A protein surface that mixes charged, polar and nonpolar groups poses a double problem: a binder must cover the nonpolar parts while compensating the polar ones for the water they lose. Such a site is found on the target considered here, a MarR family winged helix-turn-helix transcriptional regulator from Roseobacter.

Target sequence: MKPTTTDKDGHLRLQDQVCFSLYSASRMVTKAHGLLLKELGVTYPQYLALLMLWEQDGILVSEIAAALEIDAGTATPLMQRLEKLGLVERVRCDQDERRVRVYLTALGKASYDKALSVPDGLGEAMGLDPENARRLVAEMQMIKAQITKWLDPEQT

Starting minibinder, 65 residues: EKITLEEAYNVALFILEEYANSYDPEIAAASASDMFNDAIEDAEDEEAKEVLKQGKEVFLILRNR

Backbone model:
Amino acid sequence: MKPTTTDKDGHLRLQDQVCFSLYSASRMVTKAHGLLLKELGVTYPQYLALLMLWEQDGILVSEIAAALEIDAGTATPLMQRLEKLGLVERVRCDQDERRVRVYLTALGKASYDKALSVPDGLGEAMGLDPENARRLVAEMQMIKAQITKWLDPEQT
Amino acid sequence: EKITLEEAYNVALFILEEYANSYDPEIAAASASDMFNDAIEDAEDEEAKEVLKQGKEVFLILRNR
């Protein structure tokens, strides 16, 4: 059953709008990250790229772009910025110069220690425990999947 | 590897949004400036380059307000 966009009397109210709630919450989460990421000296998208690299080093710029849901034209300058910060090194594949892998530097690997408090700080700021956080992530993924299907029904 | 015209619109919007949503103005400004400069260098043609330059001009206006 989808959430209602009106109260029980049929009036449209801002507080009942699921889409505004997502929009508003996303902006507040970005603000909270900005404060938590100050010690790292990176922006939120740069932090997301580092999360991927801390999990698996040496991934392709194209794989980072896909995971972050941005195009390659955006991912490249984002990685170039991380390289200029001394956190990563971009390495072209010997067999295909268009394939660029991203590796953490020693500084990039050490920055993980500064990042360890970010998830806890965000959980505190949002008032979310781990179980509720997992549930929320699953709901967001479901919404994205449904909208993707609706926008391109030929894929199904 | 070269930034196409369609990508240039997306790149400019991404950088401007990242800057507008950041609470640390020095980190955000340094990031936006570098990303715009690198993207302009990598533009596929003059149309893509012009879109990125216009995005950079908006960023400079926002930074100086």

All structures and effects described here are predictions, and none comes from a binding measurement.

The binder's first helix runs past target T43, P45 and the stretch from I70 to T74. Its second helix faces target Q46 and the region from P77 to K84, while the connecting loop lies near target K31 and L35. Each mutant is made from the best design so far, and substitutions are always in the binder.

The first mutant carries D42→H in the second helix, where the aspartate only grazes target T76 and Q80. Predicted affinity is essentially unchanged. Histidine finds no lasting partner, apparently leaving a marginal position marginal, and the substitution is not kept.

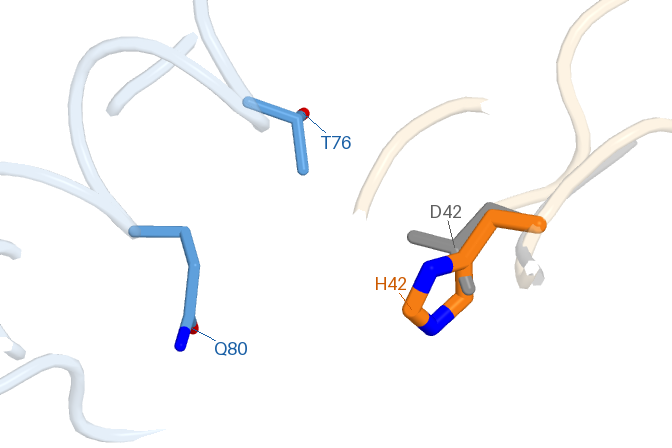
D42→H near target T76 and Q80, with the old side chain in gray, the new one in orange and target residues in blue. Dashes in these pictures mark polar contacts in a single prediction; the text follows the consensus of the predictions, so the two can differ.

One helical turn earlier, D38→S replaces an aspartate that rests against target Q80. Predicted affinity is higher. Serine settles against target P77, suggesting that a small, neutral side chain fits more easily beside the proline ring. This mutant becomes the best design so far.

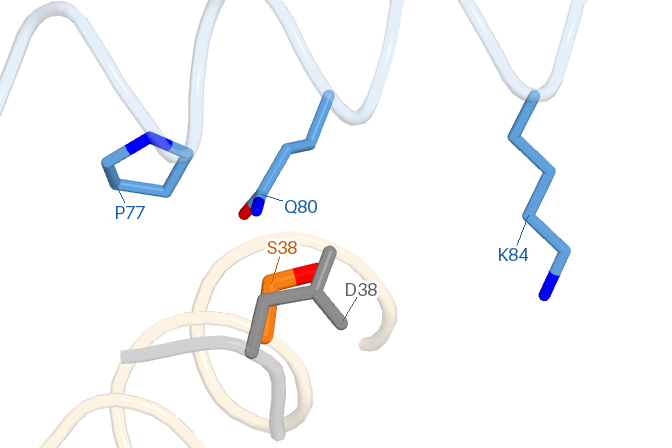
D38→S with target P77, Q80 and K84.

At the binder's amino terminus, E1→N alters a glutamate that now just brushes target R98. The predicted effect is neutral. Asparagine lies against R98, while binder D24 loses a salt bridge to target K38. These changes may offset each other or simply matter little, and E1 stays.

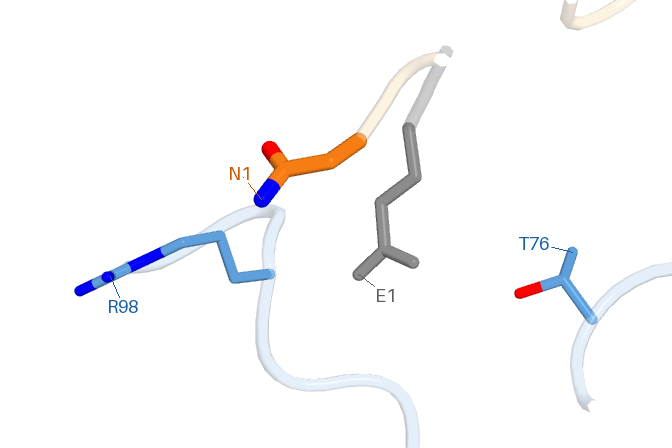
E1→N with target T76 and R98.

The substitution D42→L returns to the aspartate at the fringe of target T76 and Q80. It is predicted to strengthen binding and is carried forward. Leucine meets target T76 and P77, whose methyl group and ring offer nonpolar surface. It probably covers a patch that neither aspartate nor histidine engages well.

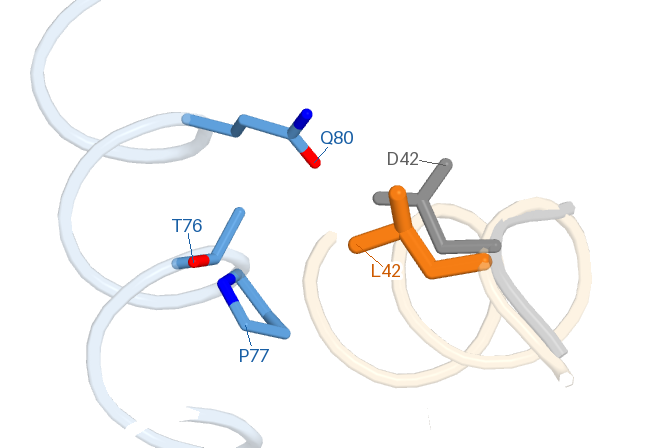
D42→L with target T76, P77 and Q80.

In this background, binder S38 touches target P77 and hydrogen-bonds to Q80. With S38→L, predicted affinity is lower, so serine remains. Leucine leans on Q80 but gives up both the hydrogen bond and the proline contact. Like the original aspartate, it may be too large to sit where serine does.

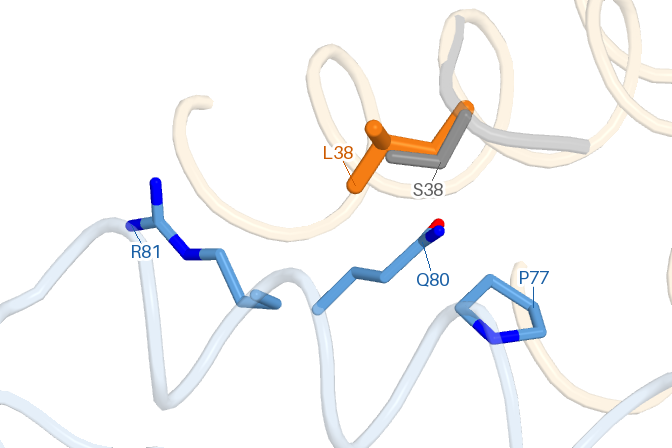
S38→L with target P77, Q80 and R81.

In the first helix, E7→Y replaces a glutamate that skims target D71, A72 and G73. The predicted effect is negative, and the mutant is set aside. Tyrosine rests against D71 and removes a negative charge from its neighborhood. Both changes look favorable, so the contacts do not explain the result.

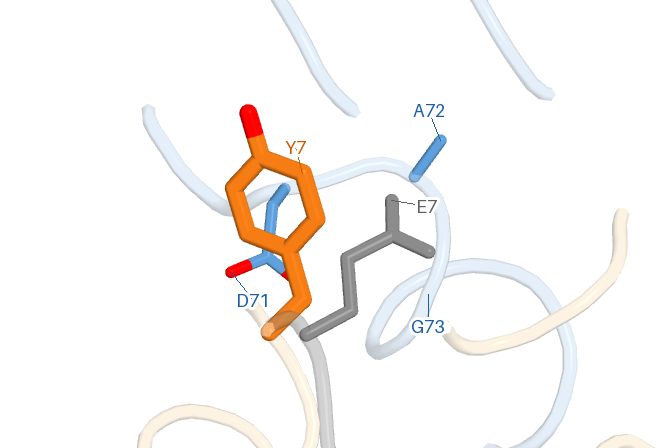
E7→Y with target D71, A72 and G73.

The next mutant, S31→D, changes a second-helix serine that hydrogen-bonds to target Q46. Predicted affinity falls, and S31 is retained. Aspartate keeps that bond, touches target T43 and adds a salt bridge to R81. The cost of stripping water from a larger, charged group may exceed what these contacts repay.

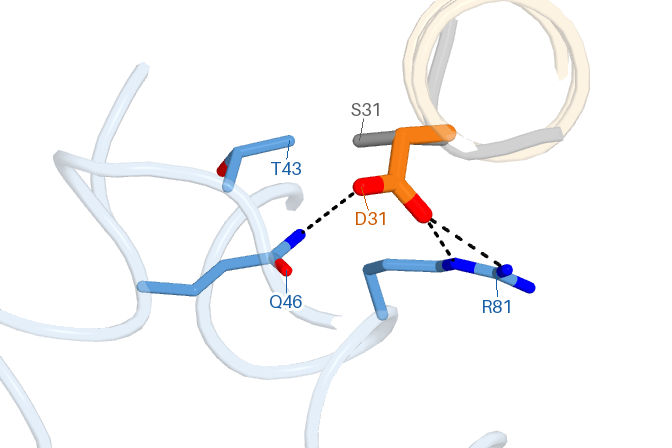
S31→D with target T43, Q46 and R81.

Binder E18, in the first helix, lies against target T43 and P45 and hydrogen-bonds to the threonine. The substitution E18→M is predicted to weaken binding and is dropped. Methionine touches the same residues without forming the bond, which suggests that the polar tip of glutamate contributes more than bulk.

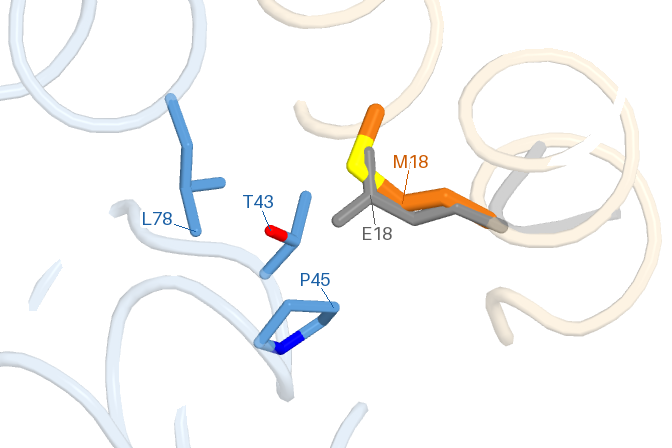
E18→M with target T43, P45 and L78.

In the second helix, D34→Q replaces an aspartate that forms salt bridges with target R81 and K84. Predicted affinity is lower. Glutamine still reaches both and hydrogen-bonds to R81, but a neutral amide is probably a poorer match for this positive patch. D34 stays.

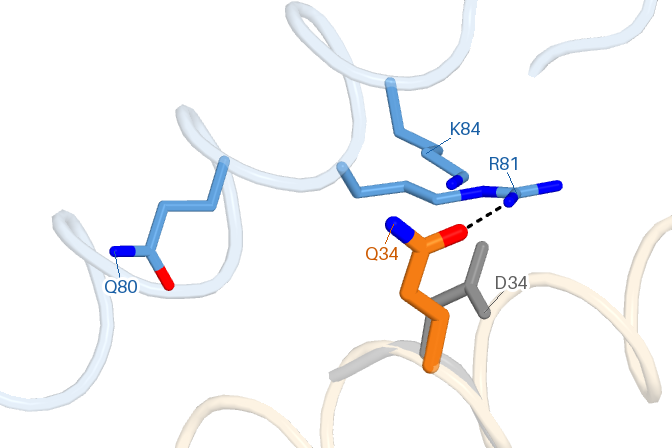
D34→Q with target Q80, R81 and K84.

A double mutant combines Y23→V with S31→Y. The loop tyrosine lies across target K31, G34 and L35, and the serine bonds to target Q46. Predicted affinity is much lower, and neither substitution is kept. Valine retains the loop's partners, while the new tyrosine presses against target T43, Q46 and L78 without the hydrogen bond. Binder I27 also loses target V42, and binder L42 loses target P77. Bulk at position 31 may displace the helix, although the smaller loop residue could share the blame.

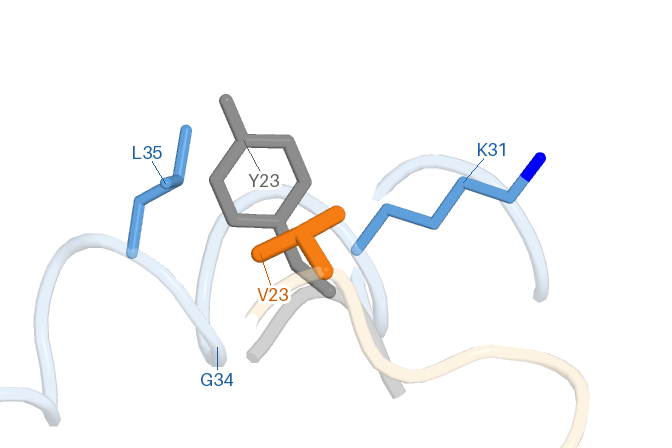
Y23→V with target K31, G34 and L35.

Another pair, E7→Q and F14→E, alters the first helix. The glutamate has only glancing contact with target D71, A72 and G73, whereas the phenylalanine sits against target P45, I70 and T74. Together the substitutions are predicted to strengthen binding, and both are carried forward. Q7 hydrogen-bonds to target D71. E14 gives up P45 but still touches I70 and T74, and it hydrogen-bonds to T74 and the backbone of D71. Better pairing of polar groups is the likely gain, though neither substitution can be credited alone.

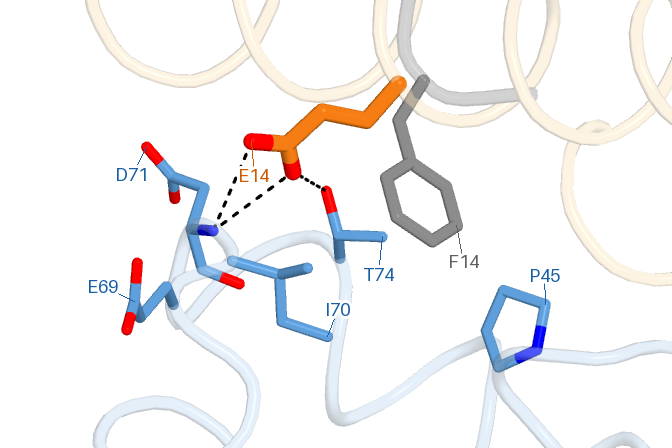
F14→E with target P45, E69, I70, D71 and T74.

The substitutions V11→I and S22→Y are also made together. The first-helix valine nestles against target G73 and T74, and the loop serine scarcely reaches target T43. The predicted effect is strongly negative, and the pair is discarded. Isoleucine extends to target D71, while tyrosine touches target G34 and T43 and bonds to the backbone of V42. However, binder I3 leaves G73, Q7 no longer rests against D71, and N10 loses its bond to D71. Either larger side chain might be disturbing the first helix.

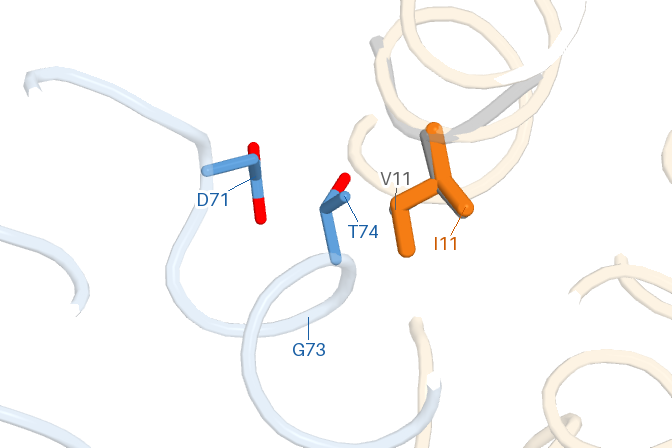
V11→I, from the double mutant, with target D71, G73 and T74.

In the loop, D24→N removes the charge from an aspartate paired with target K38. Predicted affinity stays about level, and D24 remains. Asparagine hydrogen-bonds to the backbone of target G34, perhaps compensating for the lost salt bridge and for binder I27 parting from K38.

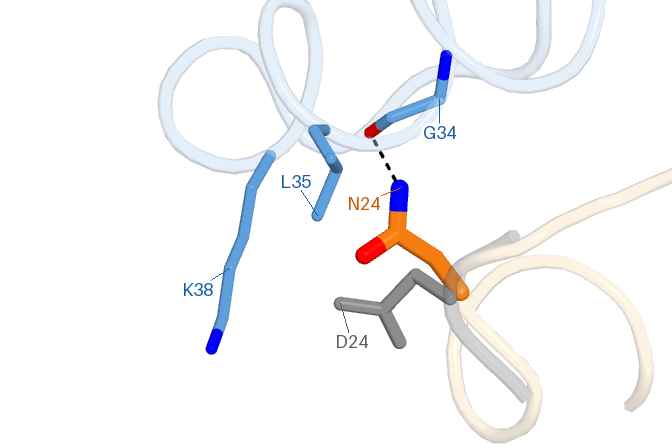
D24→N with target G34, L35 and K38.

Now V11→I is made alone, again replacing the valine against target G73 and T74. Predicted affinity drops sharply, so this substitution does not need S22→Y to do harm. Isoleucine again reaches target D71, while binder Q7 and N10 lose their close fit against it and I3 leaves G73. The site seems to lack room for even one extra carbon, and valine is retained.

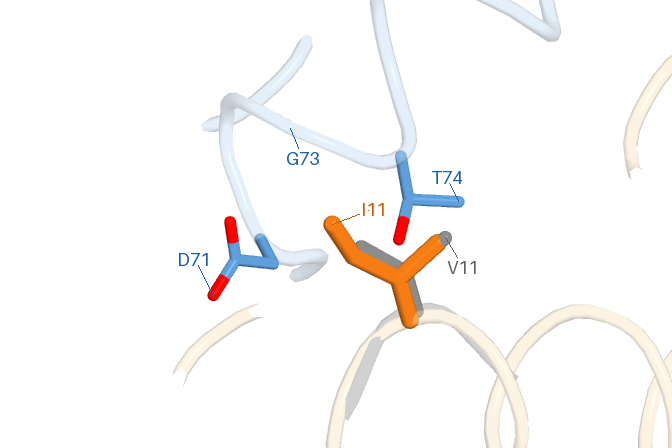
V11→I alone with target D71, G73 and T74.

The substitution S22→A removes the hydroxyl from the loop serine at the edge of target T43. No appreciable change in binding is predicted. Alanine has no persistent target contact and binder Y23 slips off target K31, so neither the hydroxyl nor that contact appears essential. The mutant is not adopted.

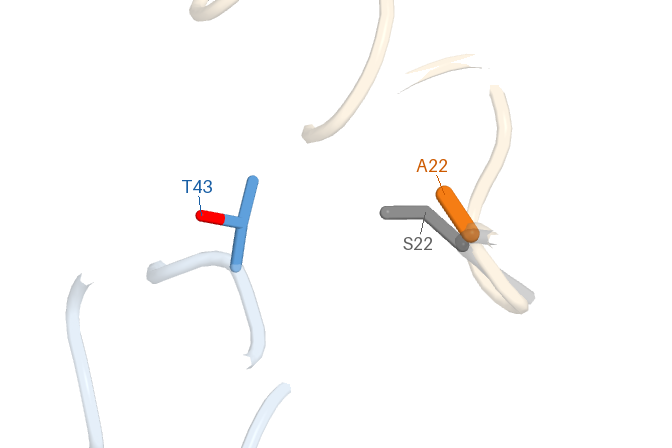
S22→A with target T43.

With E14→Y, an aromatic ring replaces the glutamate that bonds to target T74 and the D71 backbone. The predicted effect is negative, and E14 stays. Tyrosine preserves contact with target I70 and T74 but loses the hydrogen bonds, and binder Q7 detaches from D71. This suggests that E14 supports a polar network that a ring cannot supply.

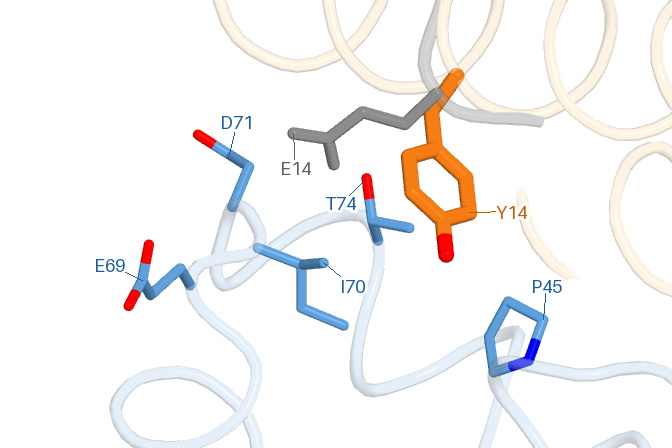
E14→Y with target P45, E69, I70, D71 and T74.

The pair V11→T and L42→T places hydroxyl groups where valine meets target G73 and T74 and leucine meets target T76 and P77. It is predicted to weaken binding and is not kept. T11 hydrogen-bonds to both of valine's partners, but T42 makes no lasting contact and binder Q7 loses its bond to target D71. Uncovering the nonpolar patch is a plausible cost, though the two effects cannot be separated.

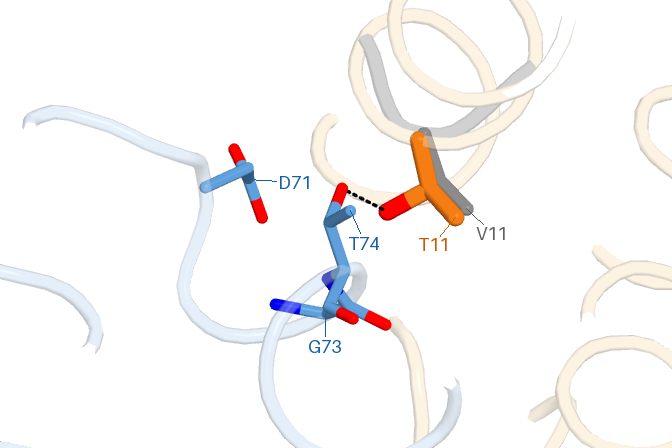
V11→T with target D71, G73 and T74.

The best design overall carries E7→Q, F14→E, D38→S and D42→L. Its predicted affinity is much higher than that of the starting design, and its interface is modelled with confidence.

Final sequence: EKITLEQAYNVALEILEEYANSYDPEIAAASASDMFNSAIELAEDEEAKEVLKQGKEVFLILRNR

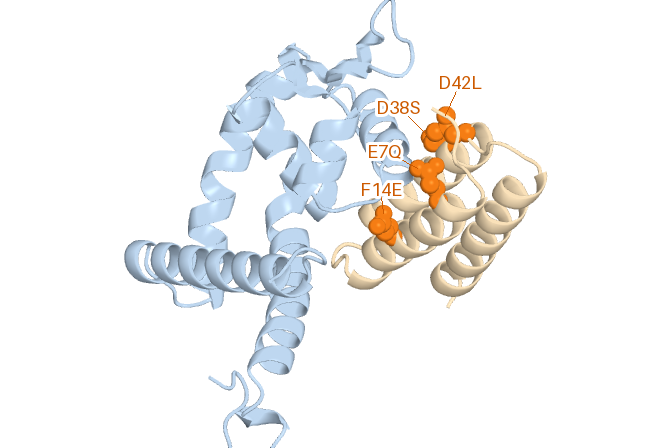
The final complex, with the target in pale blue, the binder in pale orange and the side chains that differ from the start as orange spheres.

On the binder's first helix, the predictions favor hydrogen bonding around a compact nonpolar contact. Q7, N10 and E14 engage target D71, E14 also bonds to target T74, and E18 bonds to target T43, while V11 fits against target G73 and T74. On the second helix, they favor small serines at 31 and 38 for target Q46 and Q80, a negative charge at 34 for target R81 and K84, and leucine at 42 for target T76 and P77. Binder Y23, I27 and M35 add nonpolar contacts whose individual contributions are untested, and positions 1, 22 and 24 tolerate the substitutions tried.

The predictions disfavor extra bulk at 11, 31 and 38, tyrosine at 7 or 14, and loss of the carboxylate at 18 or 34. On this target, a side chain that gains contacts can still lower predicted affinity, especially when its neighbors lose theirs.